# Side-chain replacements in a minibinder against a DUF3237 family protein

The target is a DUF3237 family protein from Nitrososphaerota, and the sequence used may represent a single domain. Its binding site combines a surface of β-strands with neighbouring loops. The binder is a helical miniprotein of 82 residues.

Target sequence: MGLGEKLFEEAGKITAFKVIKVHPFEGTTTEVTFRSDIRGIGRFPNGKNVASGTMTKYPHGIIDAAWQGTLTTEHGEEFMWWGHEKSGVLKDGKIRGLNIVTGFTNSENLSWMNKLIIVVELAASVYSDEFCATAYEWSIAAG

Starting binder sequence: DDDDDDDDDDDEDERRARRRQAEIRDEFRDFIREVLREGVRNFDDVVNALAEVANRGSRRVQRAFSLVLDYDDLRELYEEVR

Here is the predicted structure of the unmutated complex.
């Protein structure tokens, strides 16, 4: 078991932050939106992604987030997805982590995506709205 | 000015991050002073007022409030200026 085939590269930008709660133990909770460009690899399609989520940053720099979004391919097909992020904030403000994603599409051409478990390795910064990521299929059969 | 692109210089990146954090702390001290001038005195009420200030601010301010300053940072700043 392990990371399998690379599915896409992503370049994105946070489009809104709205702080909901600041708590000494439960952390800072923020509603967030982002947009991104998806560059598909192999049979994964190119497209544009729009997403929203709730992010909690804990005092020791761990981030826990729940995301939902829609990937619209360059051919107009839609893949609706849901993800859970775990990431960490480093001393220099860089953010590194993973978003585990599954989704759904009615597209016959993309129906193979309905069975994917997608692991997204993300790189971001507390000092920038821009982020990037590389995504892989998580495969039981990969070694 | 020093744009040498040293990918392995983690100490310089940490020093830059500390300077950015210091600038953010100065900025939020000013926000707290403004909130206090309006008569808000309870710390948790100050935090709620700061959320409103930050949510109306630039994306940089929103990001700073969300990801850079935590509760203890805000309390420290509050105690410095009240």
């Amino acid at each position: 078991m392990g990371l399998g085939e690379k599915l896409f590269e992503e370049a994105g930008k946070i489009t809104a932050f709205k702080v909901i709660k600041v708590h000494p133990f439960e952390g800072t909770t923020t509603e967030v939106t982002f947009r991104s460009d998806i560059r598909g690899i192999g049979r994964f399609p190119n497209g544009k992604n729009v997403a929203s989520g709730t992010m909690t940053k804990y005092p020791h720099g761990i981030i826990d987030a729940a995301w939902q979004g829609t990937l619209t391919t360059e051919h107009g097909e839609e893949f609706m997805w849901w993800g859970h992020e775990k990431s960490g904030v480093l001393k220099d403000g860089k953010i590194r982590g993973l978003n585990i994603v599954t989704g759904f599409t009615n597209s016959e051409n993309l129906s193979w995506m309905n069975k994917l478990i997608i692991v997204v390795e993300l790189a971001a910064s507390v000092y920038s709205d821009e982020f990037c990521a590389t995504a892989y299929e998580w495969s039981i059969a990969a070694g | 000015d020093d744009d040498d692109d040293d990918d392995d210089d983690d100490d310089e990146d940490e020093r830059r991050a500390r300077r950015r954090q210091a600038e953010i702390r100065d900025e939020f001290r000013d926000f707290i002073r403004e909130v206090l001038r309006e008569g808000v005195r309870n710390f948790d009420d100050v935090v709620n007022a700061l959320a409103e200030v930050a949510n109306r601010g630039s994306r940089r301010v929103q990001r700073a409030f969300s990801l850079v300053l935590d509760y203890d940072d805000l309390r420290e700043l509050y105690e410095e200026v009240r």

Nothing here comes from an assay: all structures and effects on binding are model predictions.

At the start, binder helix 3 lies across target Phe17, and helix 1 meets target Asp92 and Tyr127. Helices 2 and 4 reach the target segment from Lys18 to Pro24. Every replacement is in the binder, and each mutant is compared with its parent, the best design up to that point.

## Helices 1 and 3 along the target's Tyr127 loop

The p.Asp13Glu and p.Arg63Glu mutant shows much poorer predicted binding, and the model cannot place it reliably. In the parent, binder Asp13 pairs with target Lys94. Binder Arg63 rests against target Phe17, hydrogen-bonds to the Tyr127 backbone and forms a salt bridge with Asp129. Glutamate at 63 would probably repel that aspartate, although the two replacements cannot be separated.

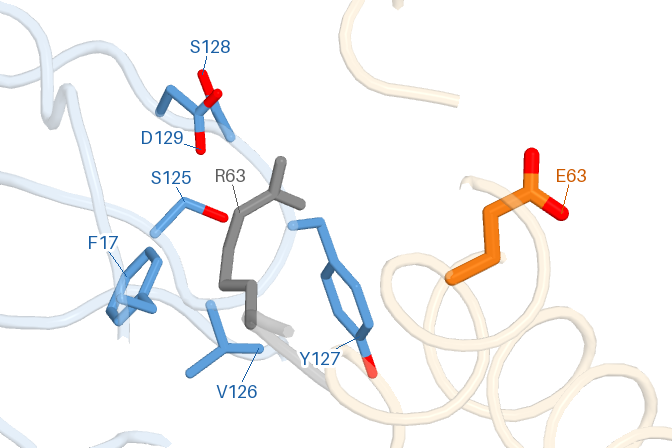
The p.Arg63Glu replacement, overlaid on the parent's pose near target Phe17, Tyr127 and Asp129, with the old side chain gray, the new one orange and target residues blue. Each close-up shows one of several predicted models, with close polar atoms joined by dashes; the text counts only contacts that most of the models share.

The predicted outcome of p.Arg59Phe with p.Val68Ala is a loss of binding. Binder Phe59 spreads over target Ile14 to Phe17 but gives up arginine's salt bridge to Asp129 and hydrogen bond to the Thr15 backbone. Binder Ala68 only grazes target Val126, which valine covered. The target Tyr127 hydrogen bond also shifts from binder Ala17 to Gln21. Either the rigid ring or the reduced packing at 68 could be responsible.

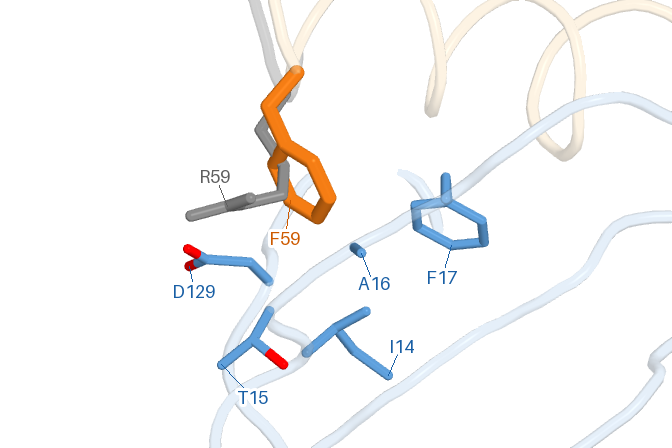
The p.Arg59Phe replacement beside target Ile14, Thr15, Phe17 and Asp129.

For p.Ile24Val with p.Arg63Tyr, the predicted advantage lies heavily with the parent, and no dependable complex emerges. Valine shortens a binder side chain that leans on target Tyr127. Tyrosine at 63 puts a broad ring where a flexible chain ran between target Phe17 and the loop, and may fit poorly there.

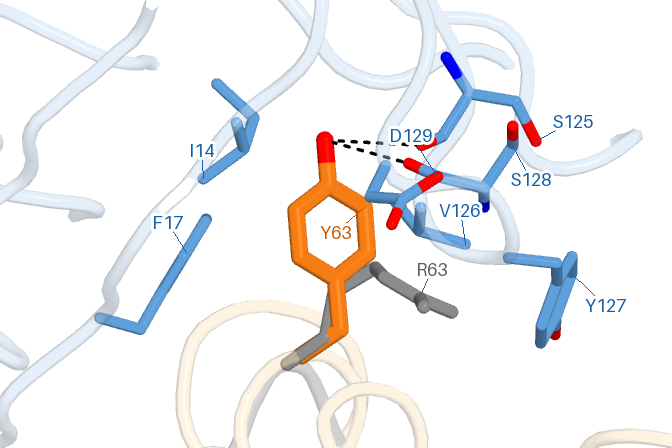
The p.Arg63Tyr replacement near target Phe17, Tyr127 and Asp129.

Computed binding after p.Asp13His and p.Arg63Trp is far worse than that of the parent, with no settled position on the target. Histidine removes the charge that paired with target Lys94. Tryptophan is bulkier still than tyrosine, so crowding at binder position 63 is again plausible.

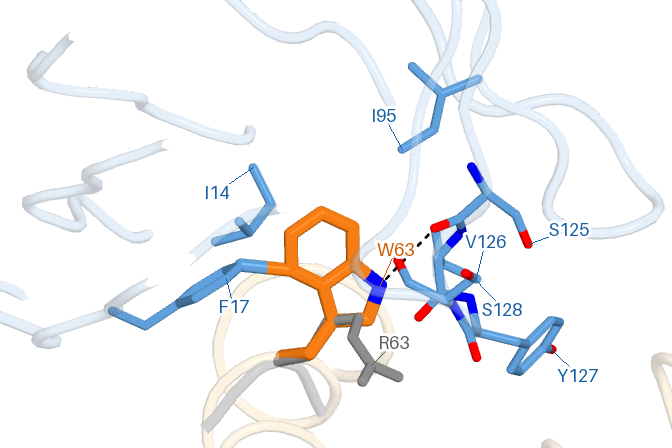
The p.Arg63Trp replacement near target Ile14, Phe17 and Tyr127.

## The strand surface around target Phe17 and Val22

Together, p.Ser66Arg and p.Tyr71Glu are predicted to hurt binding severely, leaving the binder's placement uncertain. In the parent, binder Ser66 sits against target Phe17 and hydrogen-bonds to Thr30, a space that may be too tight for arginine. Glutamate at 71 removes the ring that covers target Val22, His23 and Pro24.

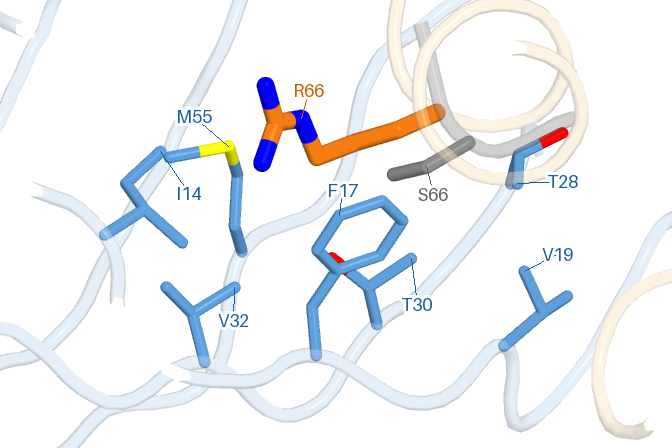
The p.Ser66Arg replacement near target Phe17, Thr28, Thr30 and Met55.

The p.Gln21Glu and p.Ser66Asp mutant shows much poorer modelled binding and yields no trustworthy complex. Binder Gln21 only brushes target Tyr127 in the parent, so suspicion falls more on position 66. Aspartate there would press a charge against target Phe17, probably with little water to stabilize it.

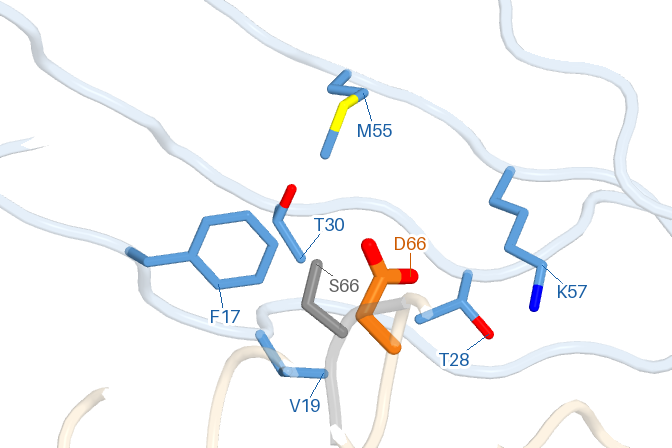
The p.Ser66Asp replacement near target Phe17, Thr30 and Lys57.

The predicted outcome of p.Ile24Glu with p.Phe65Ala is a large loss, and the docking arrangement is unresolved. Binder Ile24 had offered a nonpolar surface to target Tyr127, while binder Phe65 covered target Val19 and Val22. A charge at one position and a methyl group at the other likely weaken separate hydrophobic patches.

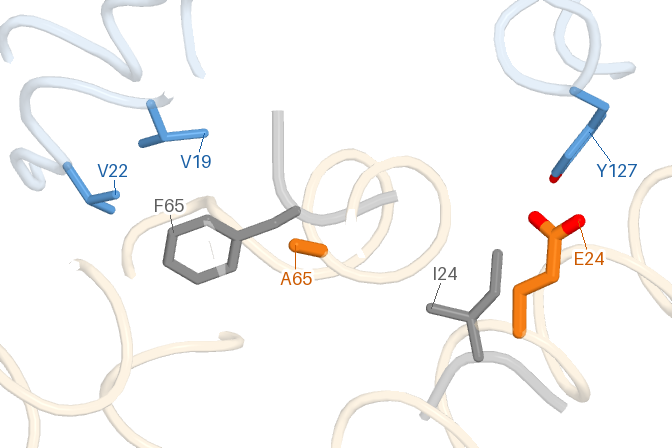
The p.Phe65Ala and p.Ile24Glu replacements, overlaid on the parent's pose with target Val19, Val22 and Tyr127.

With p.Arg63Phe and p.Leu67Lys, the parent holds a wide advantage in predicted binding, and the mutant cannot be positioned with confidence. Binder position 63 again receives a ring. Lysine at 67 brings a positive charge to where leucine met target Phe17, Met55 and Val126, close to target Lys57. Either could disrupt the fit.

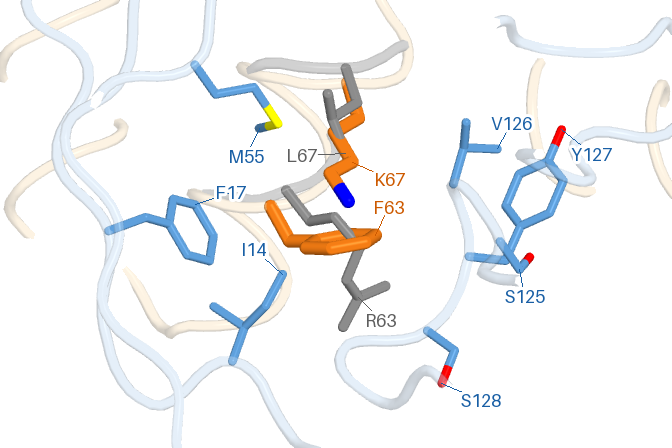
The p.Arg63Phe and p.Leu67Lys replacements near target Phe17, Met55 and Val126.

## Helix 3 at the Phe17 strand, and the adjoining helices

Predicted binding after p.Gln21Lys and p.Arg59Leu is better than that of the parent. Binder Lys21, like glutamine, has only marginal contact with target Tyr127. Binder Leu59 loses arginine's polar bonds and lies against target Ala16, Phe17 and Asp129. New contacts join binder Ala51 to target Val19 and binder Val68 to target Tyr127. Leucine may settle on this strand more easily than arginine or phenylalanine, though its effect is not isolated. This mutant becomes the parent.

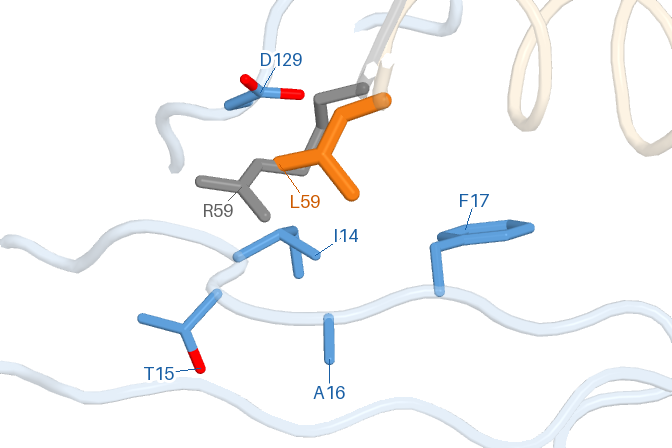
The p.Arg59Leu replacement beside target Ala16, Phe17 and Asp129.

The p.Arg63Tyr and p.Ser66Leu pair greatly hurts modelled binding, and no reliable arrangement is found. Tyrosine forfeits the salt bridge from binder Arg63 to target Asp129 and its hydrogen bonds to the loop backbone. Both new side chains add bulk beside target Phe17, which may keep helix 3 from seating.

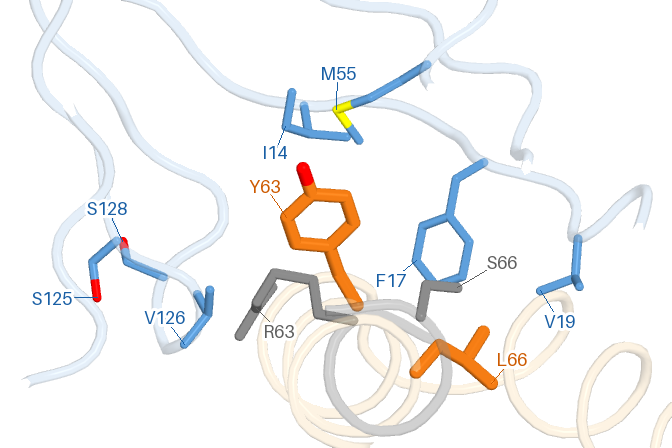
The p.Arg63Tyr and p.Ser66Leu replacements near target Phe17, Met55 and Val126.

The p.Gln62Ser and p.Arg63Met mutant shows better predicted binding. Binder Ser62 retains glutamine's contact with target Phe17 and the hydrogen bond to its backbone. Binder Met63 drops arginine's polar bonds, keeps touching target Phe17 and Asp129, and reaches Ile14. Binder Leu59 also gains target Ile14, and binder Ile24 meets target Tyr127. The salt bridge thus appears dispensable, and a slim, flexible, nonpolar chain may fit where rings and glutamate do not. Both replacements are carried forward.

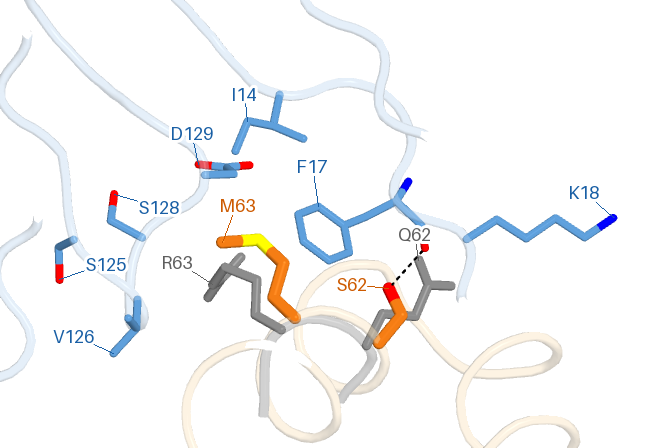
The p.Arg63Met and p.Gln62Ser replacements near target Ile14, Phe17 and Asp129.

The predicted outcome of p.Asp13Asn with p.Arg20Gln is essentially no change in binding. Binder Asn13 loses the salt bridge to target Lys94 but also relieves the repulsion from target Asp92, and these effects may cancel. Binder Gln20 rests on target Tyr127 as arginine did. The parent is retained.

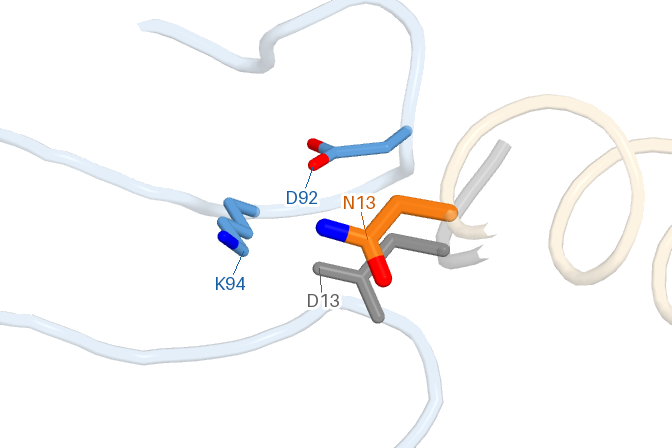
The p.Asp13Asn replacement beside target Asp92 and Lys94.

For p.Gly57Lys with p.Ser66Thr, the advantage in computed binding goes to the mutant. Binder position 57 has no persistent target contact before or after, although replacing glycine could steady helix 2. Binder Thr66 extends serine's contact with target Phe17 to Thr28 and Thr30. Its backbone also hydrogen-bonds to target Lys57, a bond that binder Leu67 loses, while binder Leu59 trades target Asp129 for Thr15. The added methyl group plausibly fills a space unsuited to larger or charged residues. This mutant is the new parent.

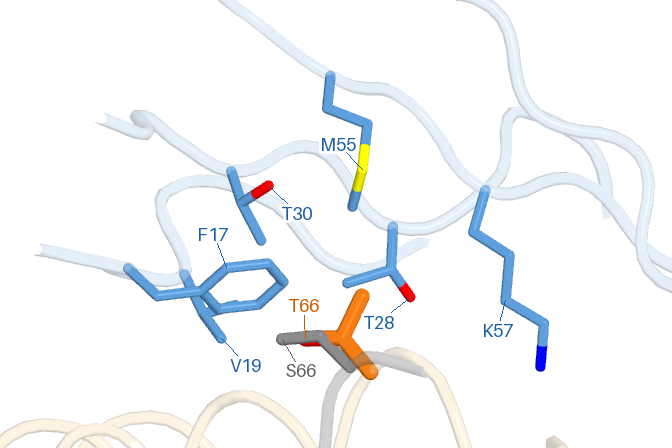
The p.Ser66Thr replacement near target Phe17, Thr28, Thr30 and Lys57.

## The patches at target Val126, Val22 and Asp92

Modelled binding after p.Leu67Glu and p.Tyr71Lys is far worse than that of the parent. Binder Glu67 still touches target Phe17 and Val126, now placing a charge against nonpolar groups. Binder Lys71 only skims target Val22 and Pro24, which tyrosine covered, and binder Val47 loses target Val22. A new backbone hydrogen bond from position 67 to target Lys57 and a restored salt bridge from binder Asp13 to target Lys94 apparently do not compensate.

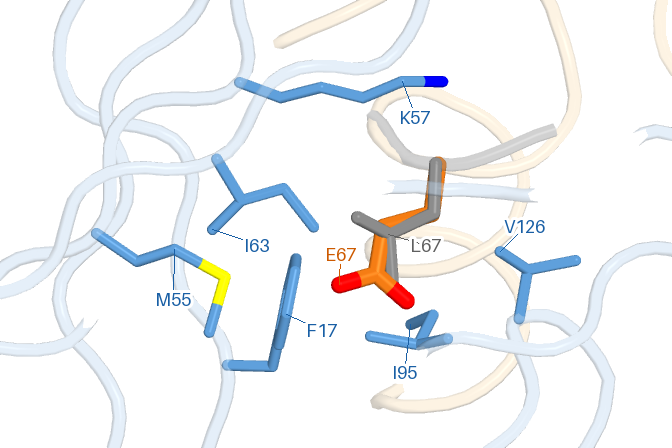
The p.Leu67Glu replacement near target Phe17, Lys57 and Val126.

The p.Val47Arg and p.Ser62Leu pair is predicted to hurt binding. Binder Arg47 keeps the contact with target Val22 and adds a hydrogen bond to the His23 backbone, but binder Leu62 loses serine's bond to the target Phe17 backbone. Binder Asn55 and Leu59 withdraw from target Lys18, Thr15 and Ala16, while binder Leu59 and Met63 gain loop contacts. This suggests a small shift away from the strand.

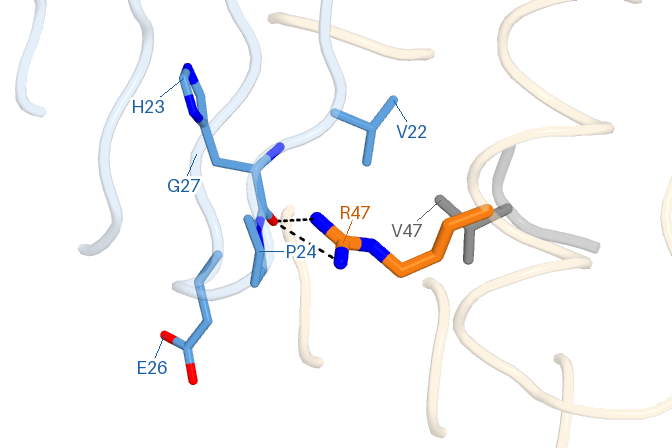
The p.Val47Arg replacement near target Val22, His23 and Pro24.

The p.Ala17Gly and p.Leu69Glu mutant shows poorer predicted binding. Binder Gly17 retains its backbone hydrogen bond to target Tyr127 but loses alanine's contact with Asp92, and glycine may loosen helix 1. Binder position 69, in a loop, stays at the fringe of target Lys57, so the contacts say little about its role.

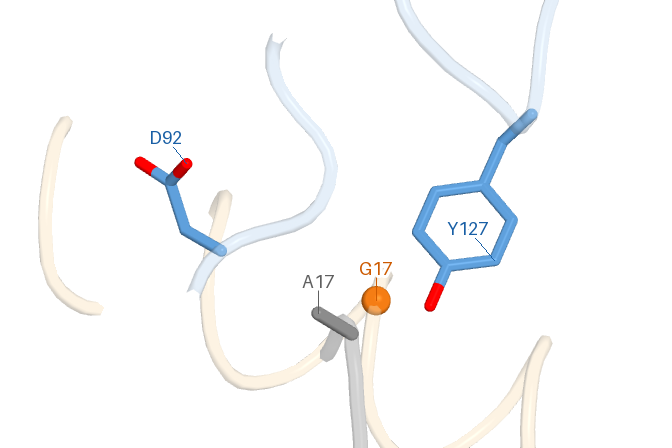
The p.Ala17Gly replacement beside target Asp92 and Tyr127.

The predicted outcome of p.Ala51Tyr with p.Leu67Asn is a loss of binding. Binder Tyr51 extends alanine's contact with target Val19 to Ile20 and Val22 and hydrogen-bonds to the Ile20 backbone. Binder Asn67 gains a backbone bond to target Lys57 but loses Phe17, and binder Leu59 loses target Thr15. Reduced nonpolar cover of target Phe17 may outweigh the gains, although tyrosine could also be at fault.

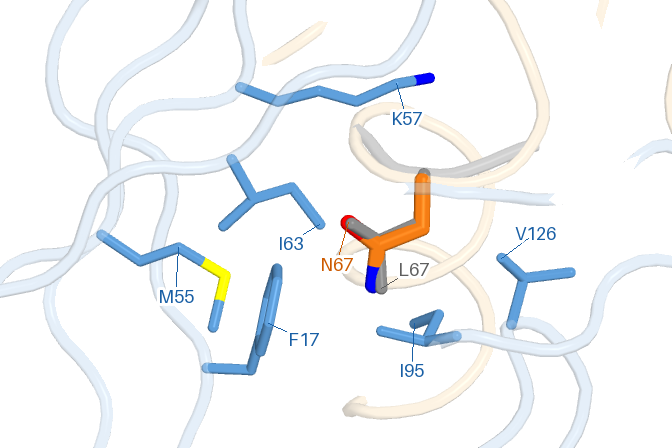
The p.Leu67Asn replacement near target Phe17, Lys57 and Val126.

## The complete interface

The best design carries p.Gln21Lys, p.Gly57Lys, p.Arg59Leu, p.Gln62Ser, p.Arg63Met and p.Ser66Thr. Its predicted binding is far better than that of the starting design, and its interface is modelled with confidence.

Final binder sequence: DDDDDDDDDDDEDERRARRRKAEIRDEFRDFIREVLREGVRNFDDVVNALAEVANRKSLRVSMAFTLVLDYDDLRELYEEVR

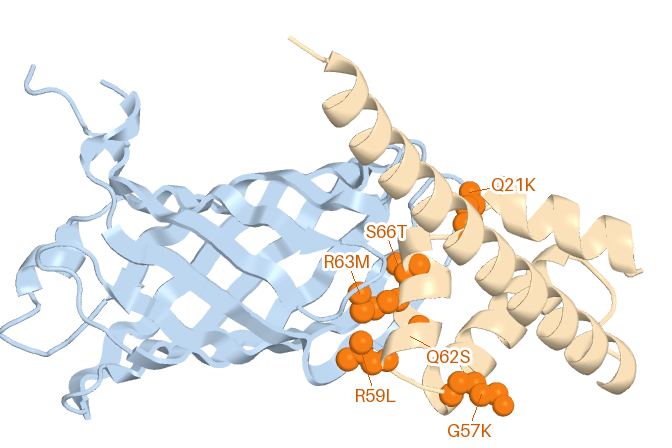
The final complex, with the target pale blue, the binder pale orange and side chains that differ from the start as orange spheres.

Because the replacements came in pairs, preferences at single positions are inferences. The predictions favor a largely nonpolar helix 3 surrounding target Phe17. On the binder, this means leucine at 59 and 67, flexible methionine at 63, a small hydroxyl residue such as threonine at 66, and a polar residue at 62 that can bond to the strand backbone.

At the flanks, they favor keeping binder Val47, Ala51, Phe65 and Tyr71 over the target patch of Val19, Val22 and Pro24, with binder Asn55 bonded to the Val19 backbone. Binder Ala17, Ile24 and Val68 supply the fit to the target's Tyr127 loop, while the charges at binder positions 13 and 20 seem optional.

The predictions disfavor rings or glutamate at binder position 63, bulk or charge at 66, polar side chains at 67, and stripping nonpolar surface from the flanks.